# Designing a nanobody against ribosomal RNA small subunit methyltransferase G

The starting design is a 117-residue nanobody set against ribosomal RNA small subunit methyltransferase G from a gammaproteobacterium. All structures and binding effects here are computed estimates that experiments would need to confirm.

Target: MRARTQEKLLSLGLSHAQCDVLDDYLSLVRRWNEACGLVSRRDVGRLEERHLLDSMSFLSMLDGRPRLLDIGSGGGFPGMVLALGCPEMDVVLVERSQKKARFLQQVVYELGIARVEVVAQDIRSYEPENLFGTVTARAVTNPINAWSLARPFLNRGGRFLLQTSKPISNPLDDSELCETRPGIVGWISAFEPKNPA

Starting design: QVQLVESGGGLVQSGDSLRLSCTASGRTSGLFYMGWYRQAPGKRRELVADINFFGNAYYADSVKGRFTISRDNTKDTVYLQMNSLKPEDTAVYYCNAQTLLPGVKYWGKGTQVTVSS

Backbone model:
Amino acid sequence: MRARTQEKLLSLGLSHAQCDVLDDYLSLVRRWNEACGLVSRRDVGRLEERHLLDSMSFLSMLDGRPRLLDIGSGGGFPGMVLALGCPEMDVVLVERSQKKARFLQQVVYELGIARVEVVAQDIRSYEPENLFGTVTARAVTNPINAWSLARPFLNRGGRFLLQTSKPISNPLDDSELCETRPGIVGWISAFEPKNPA
Amino acid sequence: QVQLVESGGGLVQSGDSLRLSCTASGRTSGLFYMGWYRQAPGKRRELVADINFFGNAYYADSVKGRFTISRDNTKDTVYLQMNSLKPEDTAVYYCNAQTLLPGVKYWGKGTQVTVSS
């Protein structure tokens, strides 16, 4: 990890231990990327600026919620970064690609991450026992489709977090836009269902 | 743990400018967002502008092009330059800061801005 990135993370309240584990995670992404296609070849040299720091913007919107679902986790952005930033939070990473899910499982094993579950399934087949306070679906680029996938998994007062290139007006049926904040590259918006159950 | 102190409010005429500042003190590490909300009598508090640690800013549609937010991370201070003020900008302006982890929000006591026609 570059010294200037570590300095920024420490200034934002991460511990040295958290910076070390994030660095180990990025090292695993770099090693496995040729085999698994976790990020583009251009992005593998820019993991800190493009993926790590951008994922960090989601942390401020978790608001103490104890359970997070990341749909289509891929290489673990943002779900793994959020788990490493909030070790007390339970995180489920749902990823249908067997190669990518195996990579995520290896990260959990090598880094000793206690509160992360990797589910190697299509999200449409996933049936959790408990709903979630937070859902992310960064890999699902169409906001309406992402909301459709996320909505069934939200508990009362739960939030769907969406990243976009521009600020959006709320295009999501039966949702309330709770906040829109600037991220590193774009915008992070939080939506709650109007009719959760 | 974090105290926010606003300054720069006052009474001005329509078309005038004001510059608000807000300084954070205490345990100020981890302040990811700093910004400004406002509340007019009988209305809900609304976000005016905010800015993250990296300098990326958001503006409400009602203030775009007239207001500019900026931030000095070495001083833990956020500024709001308010140009071309209108009577509808009259409100109490509250400084807000939010940590990255665990996302705790802090509020200032507010500073009154009054714009007469």

Numbering runs sequentially along each chain, with no antibody scheme. The binder's three loops, CDR1 to CDR3, span two neighbouring target surfaces. On the helical one, binder F32, F53, F54 and L100 gather around target L12. On the other, made of strands and loops, binder Y33 and Y58 rest against target P182, while binder D50 forms a salt bridge with target R181.

Each step makes replacements in the binder and is compared with the running best, initially this design.

## Step 1: F32->Q and D50->Y

With F32->Q in CDR1 and D50->Y in CDR2, is the binder predicted to hold on as well as before?

Result: No, far less well.

No reliable pose emerges. The replacements remove a ring lying against target L12 and S57 and the negative charge paired with target R181. Either loss could matter, and the starting design stays.

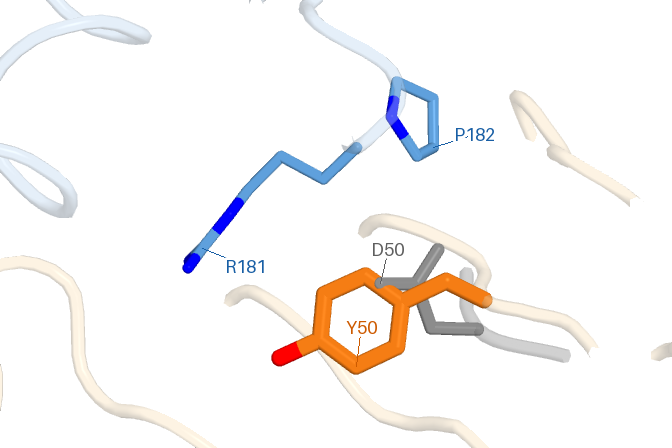
D50->Y beside target R181 and P182, with the old side chain gray, the new one orange and target residues blue. Here and below, any dashes link polar atoms that lie close in one sampled model; the text follows the consensus of the predictions, so the two can differ.

## Step 2: Y33->W and Y58->I

Would Y33->W in CDR1 and Y58->I in CDR2 strengthen the modelled grip?

Result: Yes, predicted binding strengthens.

Binder W33 keeps tyrosine's contact with target R181 and P182, trading a hydrogen bond to the P182 backbone for one to target S60. Binder I58 still meets target P182 and W187, so a ring appears unnecessary there. Neither can be credited alone, and both enter the running best.

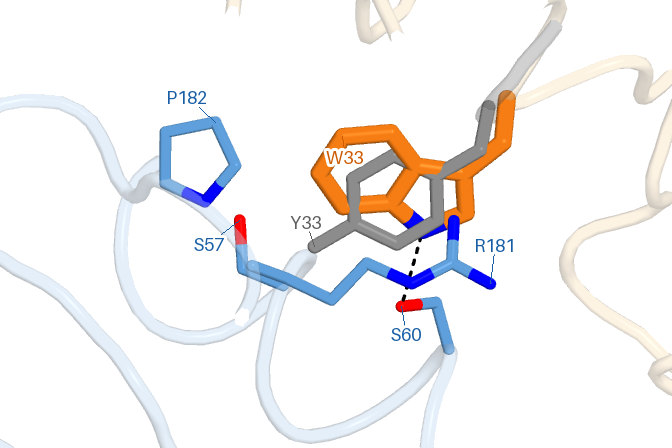
Y33->W with target S57, S60, R181 and P182.

## Step 3: W33->T, A57->M and I58->H

Are W33->T, together with A57->M and I58->H in CDR2, a predicted help, a hindrance or neither?

Result: A large hindrance.

The model cannot place this variant with confidence. Threonine is probably too short to span target S60 and P182 as tryptophan does. Methionine adds bulk, and histidine polarity, beside target P182 and W187. All are dropped.

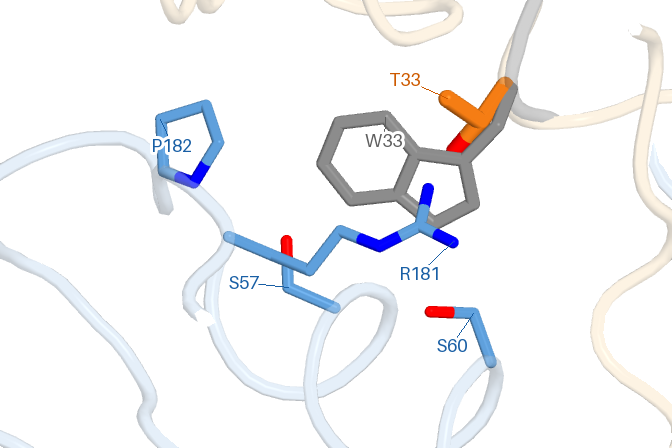
W33->T, laid onto the earlier design's pose, with target S57, S60, R181 and P182.

## Step 4: F54->D and I58->Q

Do the CDR2 replacements F54->D and I58->Q improve predicted affinity?

Result: No, it drops sharply.

Binder F54 normally nestles among target K8, L12, L53, M56 and I184. Aspartate would bring a charge into this mostly oily patch, while glutamine makes position 58 polar. That may explain why no convincing pose appears, and neither is kept.

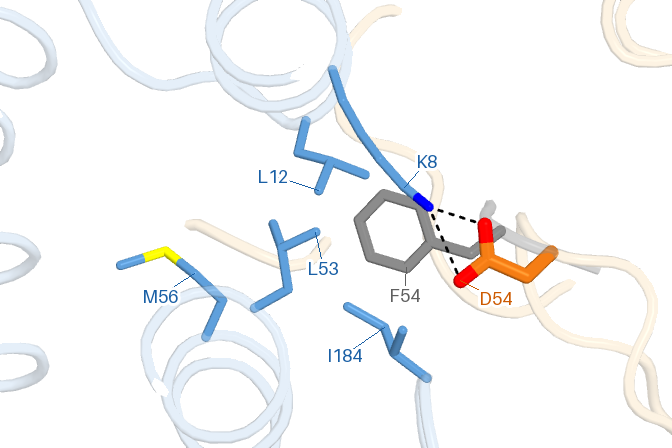
F54->D with target K8, L12, L53, M56 and I184.

## Step 5: S29->D and G30->E

Are S29->D and G30->E in CDR1 favourable for predicted binding?

Result: No, strongly unfavourable.

Binder S29 only grazes target S11, but G30 makes a backbone hydrogen bond with it. Losing glycine's flexibility, or adding adjacent negative charges, may disturb the loop. The pose becomes uncertain and both are discarded.

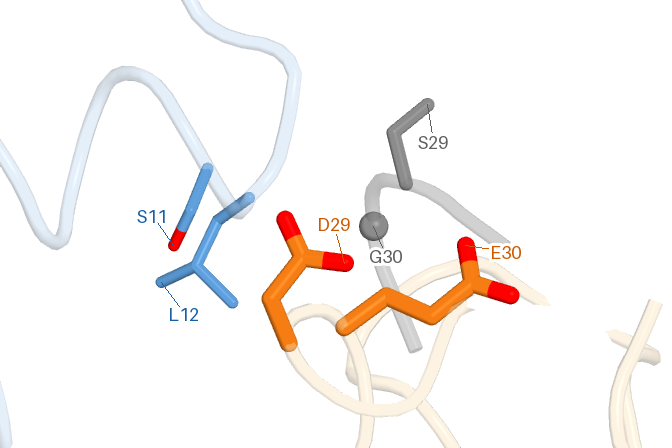
G30->E and S29->D near target S11 and L12.

## Step 6: G30->S and F53->K

With G30->S, and F53->K in CDR2, does the modelled binder hold on as well?

Result: No, much less well.

Binder F53 covers target K8, S11 and L12. Lysine would swap that ring for a positive charge near another lysine, although losing the glycine could also contribute. No dependable pose is found, and the running best stands.

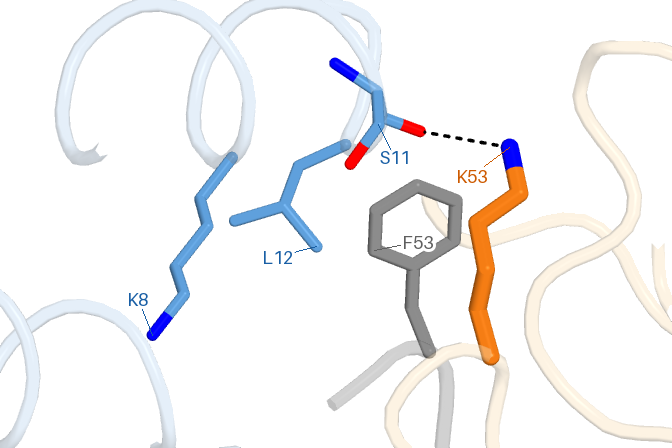
F53->K with target K8, S11 and L12.

## Step 7: F32->M and W33->E

Would F32->M and W33->E strengthen the predicted grip?

Result: No, they weaken it greatly.

CDR1 loses neighbouring rings that together reach from target L12 past S60 to P182. Glutamate could in principle pair with target R181, but the model settles on no trustworthy pose. Broad, flat side chains may fit this stretch better, and the running best keeps them.

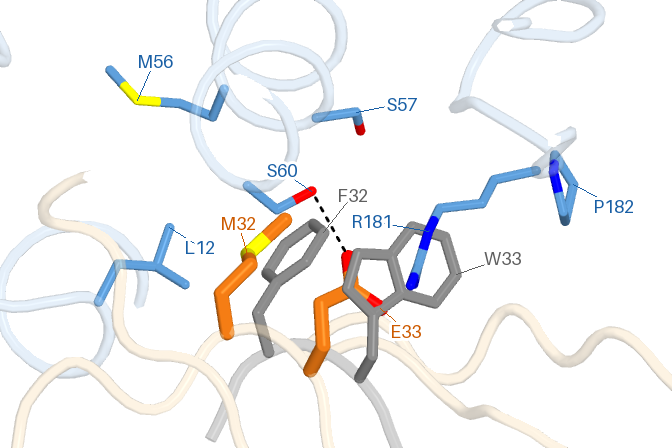
F32->M and W33->E with target L12, M56, S57, S60, R181 and P182.

## Step 8: S29->F and W33->Y

What is the computed verdict on S29->F and W33->Y: help, hindrance or neither?

Result: Neither, really.

Binder F29 gains contact with target L10, S11 and G13. Binder Y33 still lies against target S60, R181 and P182, without tryptophan's hydrogen bond. Gains and losses may cancel, or both changes may matter little. Neither is carried forward.

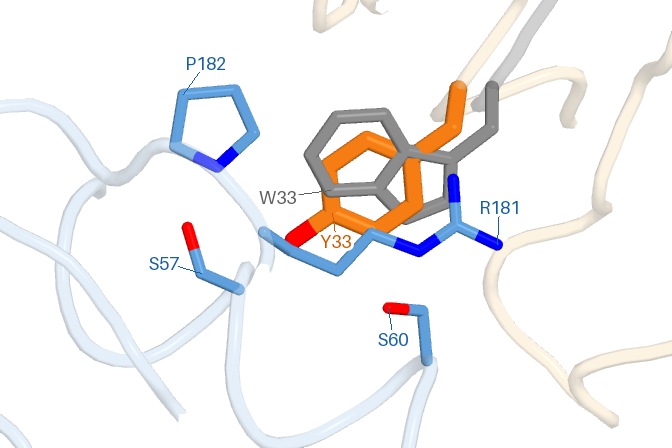
W33->Y with target S57, S60, R181 and P182.

## Step 9: G30->D and F53->K

Do G30->D and F53->K improve the modelled affinity?

Result: No, it falls steeply.

As in step 6, the binder loses both the glycine at target S11 and the ring over target L12, and no credible pose results. Lysine is common to both steps, but so is the missing glycine, leaving the cause open. Both are dropped.

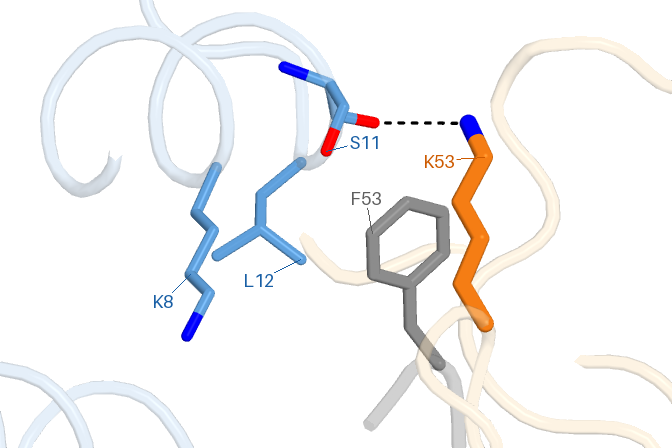
F53->K beside target K8, S11 and L12.

## Step 10: F32->Y and L101->I

Are F32->Y, and L101->I in CDR3, favourable for predicted binding?

Result: Yes, favourable.

Binder Y32 keeps phenylalanine's contacts with target L12, M56, S57 and S60 and adds hydrogen bonding to S57. Binder I101 stays against target L59 while exchanging L14 for G85. The added hydroxyl is a plausible cause, though it is not tested alone. Both join the running best.

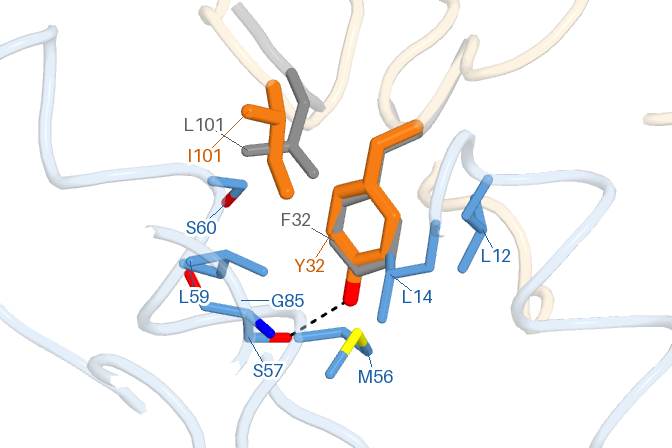
F32->Y and L101->I with target L12, L14, M56, S57, L59, S60 and G85.

## Step 11: F54->M and A57->I

With F54->M and A57->I, is the binder expected to hold on as well as before?

Result: No, far less well.

Binder M54 touches target K8 and L53 but loses the ring's contacts with L12, M56 and I184. Binder I57 merely brushes target P182. Being hydrophobic seems insufficient at position 54, where shape probably counts too. Neither is kept.

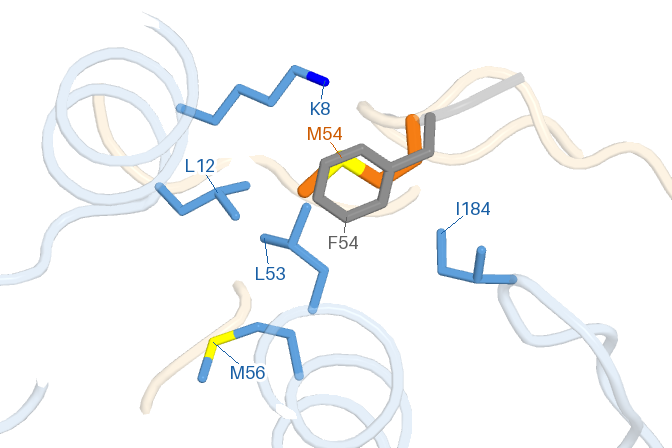
F54->M with target K8, L12, L53, M56 and I184.

## Step 12: I58->L and L100->I

Would I58->L, and L100->I in CDR3, strengthen the computed grip?

Result: No, they weaken it.

Each isomer keeps its partners: target P182 and W187 for position 58, and target L12, M56, L59 and S60 for position 100. Those contacts do not explain the decline. Binder F54 does lose touch with target L12 and M56, so altered branching may shift the fit. The running best stands.

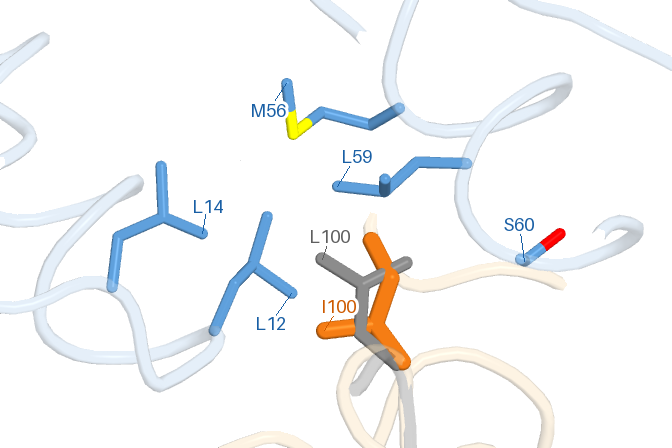
L100->I with target L12, L14, M56, L59 and S60.

## Step 13: W33->Y, Q98->V and P102->G

Are W33->Y, with Q98->V and P102->G in CDR3, a predicted help, a hindrance or neither?

Result: A help.

Binder Y33 still meets target S60, R181 and P182, and hydrogen bonds to the target S57 backbone in place of S60. Binder N52 gains hydrogen bonds to the backbone of target P182 and G183.

Binder V98 gives up glutamine's bond to target S60, and position 102 has no lasting contact before or after. Since W33->Y also features in the neutral step 8, its context may matter, perhaps including a more flexible CDR3. All three enter the running best.

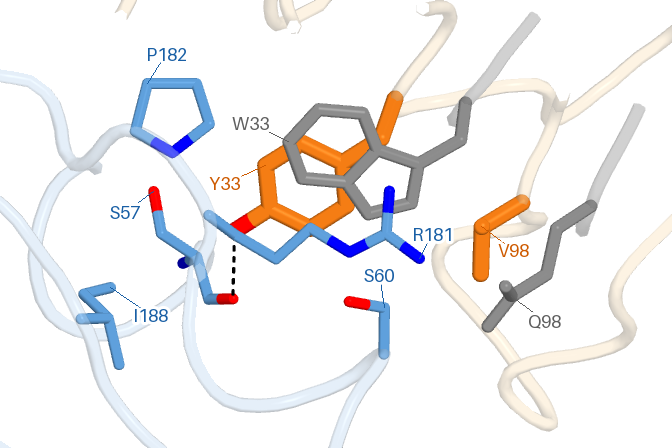
W33->Y and Q98->V with target S57, S60, R181, P182 and I188.

## Step 14: D50->G and L100->Q

Do D50->G and L100->Q improve predicted affinity?

Result: No, it drops sharply.

Glycine abolishes the salt bridge with target R181. Binder Q100 gains a hydrogen bond to the target M56 backbone, but puts a polar group beside target L12 and L59. Binder Y32 and Y33 also lose their bonds to target S57. The new bond apparently cannot compensate, and both replacements are discarded.

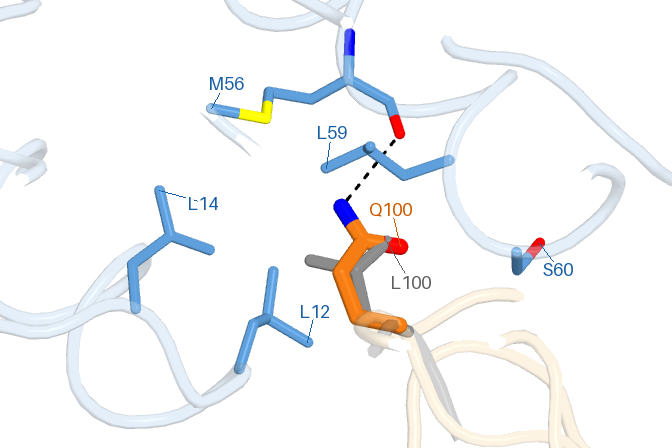
L100->Q with target L12, L14, M56, L59 and S60.

## Step 15: Y32->H, V98->H and L100->H

Are Y32->H, V98->H and L100->H favourable for modelled binding?

Result: No, strongly unfavourable.

The pose is too uncertain to read. Histidine is shorter than the tyrosine that reaches target S57, and more polar than the leucine amid target L12, M56 and L59. At position 98 it adds bulk near target S60 and R181. None is kept.

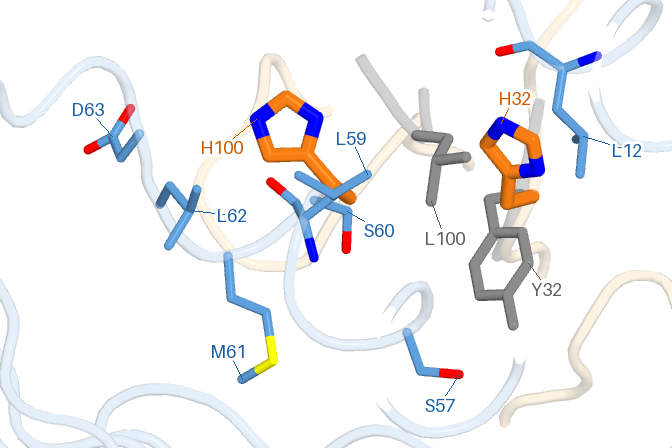
L100->H and Y32->H, laid onto the earlier design's pose, with target L12, S57, L59 and S60 among the residues drawn.

## Step 16: I58->V and N96->K

With I58->V, and N96->K in CDR3, is the binder predicted to hold on as well?

Result: No, it holds on less well.

The smaller valine keeps target P182 and W187 but no longer reaches T180 or R181. Binder N96 hydrogen bonds to target R181, whereas lysine sets a like charge beside it. Lost packing and repulsion may both contribute, and the running best stands.

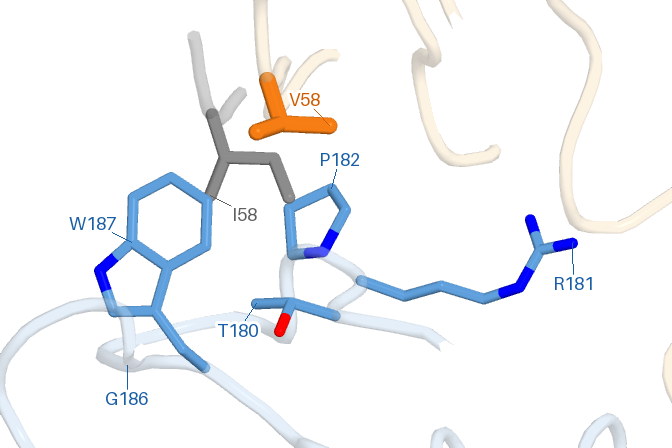
I58->V with target T180, R181, P182, G186 and W187.

## Step 17: Y33->L and F53->L

Would Y33->L and F53->L strengthen the predicted grip?

Result: No, they weaken it greatly.

Binder L33 retains target R181 and P182 but loses S57 and S60. Binder L53 retains target L12 but loses K8. The salt bridge from binder D50 to target R181 also disappears. Leucine seems to lack the reach of these rings, and both are dropped.

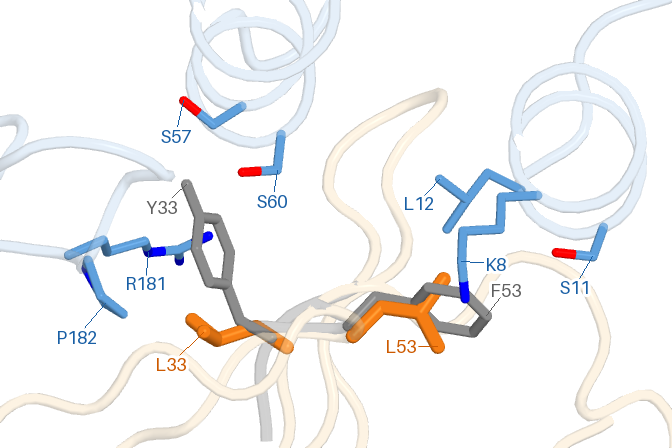
Y33->L and F53->L with target K8, S11, L12, S57, S60, R181 and P182.

## Step 18: N52->F, L100->I and G103->F

Are N52->F in CDR2, with L100->I and G103->F in CDR3, a predicted help, a hindrance or neither?

Result: A large hindrance.

Phenylalanine cannot reproduce binder N52's side-chain hydrogen bonding to the backbone of target P182 and G183. Another ring at position 103 may crowd target S60, and isoleucine changes the branching beside target L59. With no reliable pose, the causes stay unresolved, and none is kept.

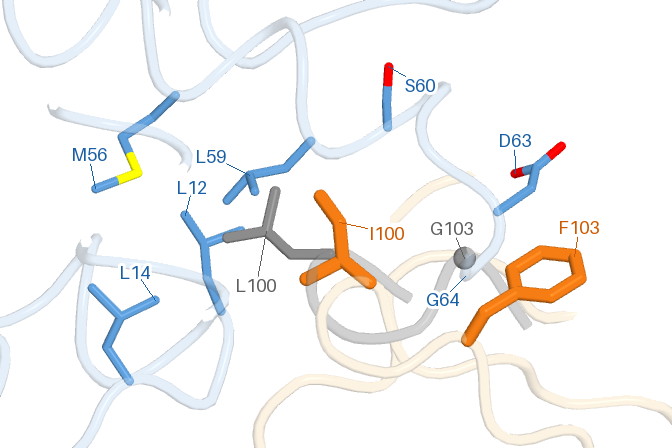
L100->I and G103->F with target L12, L14, M56, L59, S60, D63 and G64.

## What this target wants from a binder

The overall best is the design from step 13, predicted to bind far better than the start, with a confidently modelled interface. It carries F32->Y, Y58->I, Q98->V, L101->I and P102->G, and position 33 is back to tyrosine.

Final design: QVQLVESGGGLVQSGDSLRLSCTASGRTSGLYYMGWYRQAPGKRRELVADINFFGNAIYADSVKGRFTISRDNTKDTVYLQMNSLKPEDTAVYYCNAVTLIGGVKYWGKGTQVTVSS

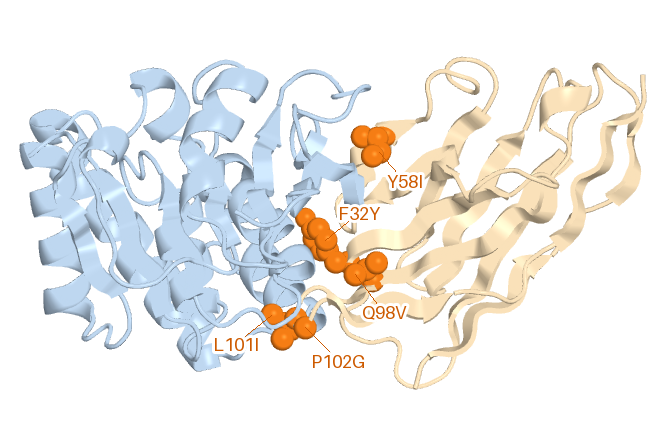
The whole final complex, with the target pale blue, the binder pale orange and side chains that differ from the start as orange spheres.

Because replacements always come in groups, preferences at single positions are inferences. Around target L12, the predictions favor phenylalanine at binder positions 53 and 54 and leucine at 100, with glycine at 30 beside target S11. They favor tyrosine at binder 32, which both packs and hydrogen bonds to target S57, and tyrosine or tryptophan at 33, bridging target S60 and P182.

Around target R181 and P182, they favor aspartate at binder 50 for the salt bridge, asparagine at 52 and 96 for hydrogen bonds, and isoleucine at 58, reaching to target W187.

The predictions argue against charged or polar replacements in the oily patch, against trading the large rings for smaller or more flexible side chains, and against adding positive charge near target R181. Even isomer swaps deserve care, since the same contacts can accompany weaker predicted binding.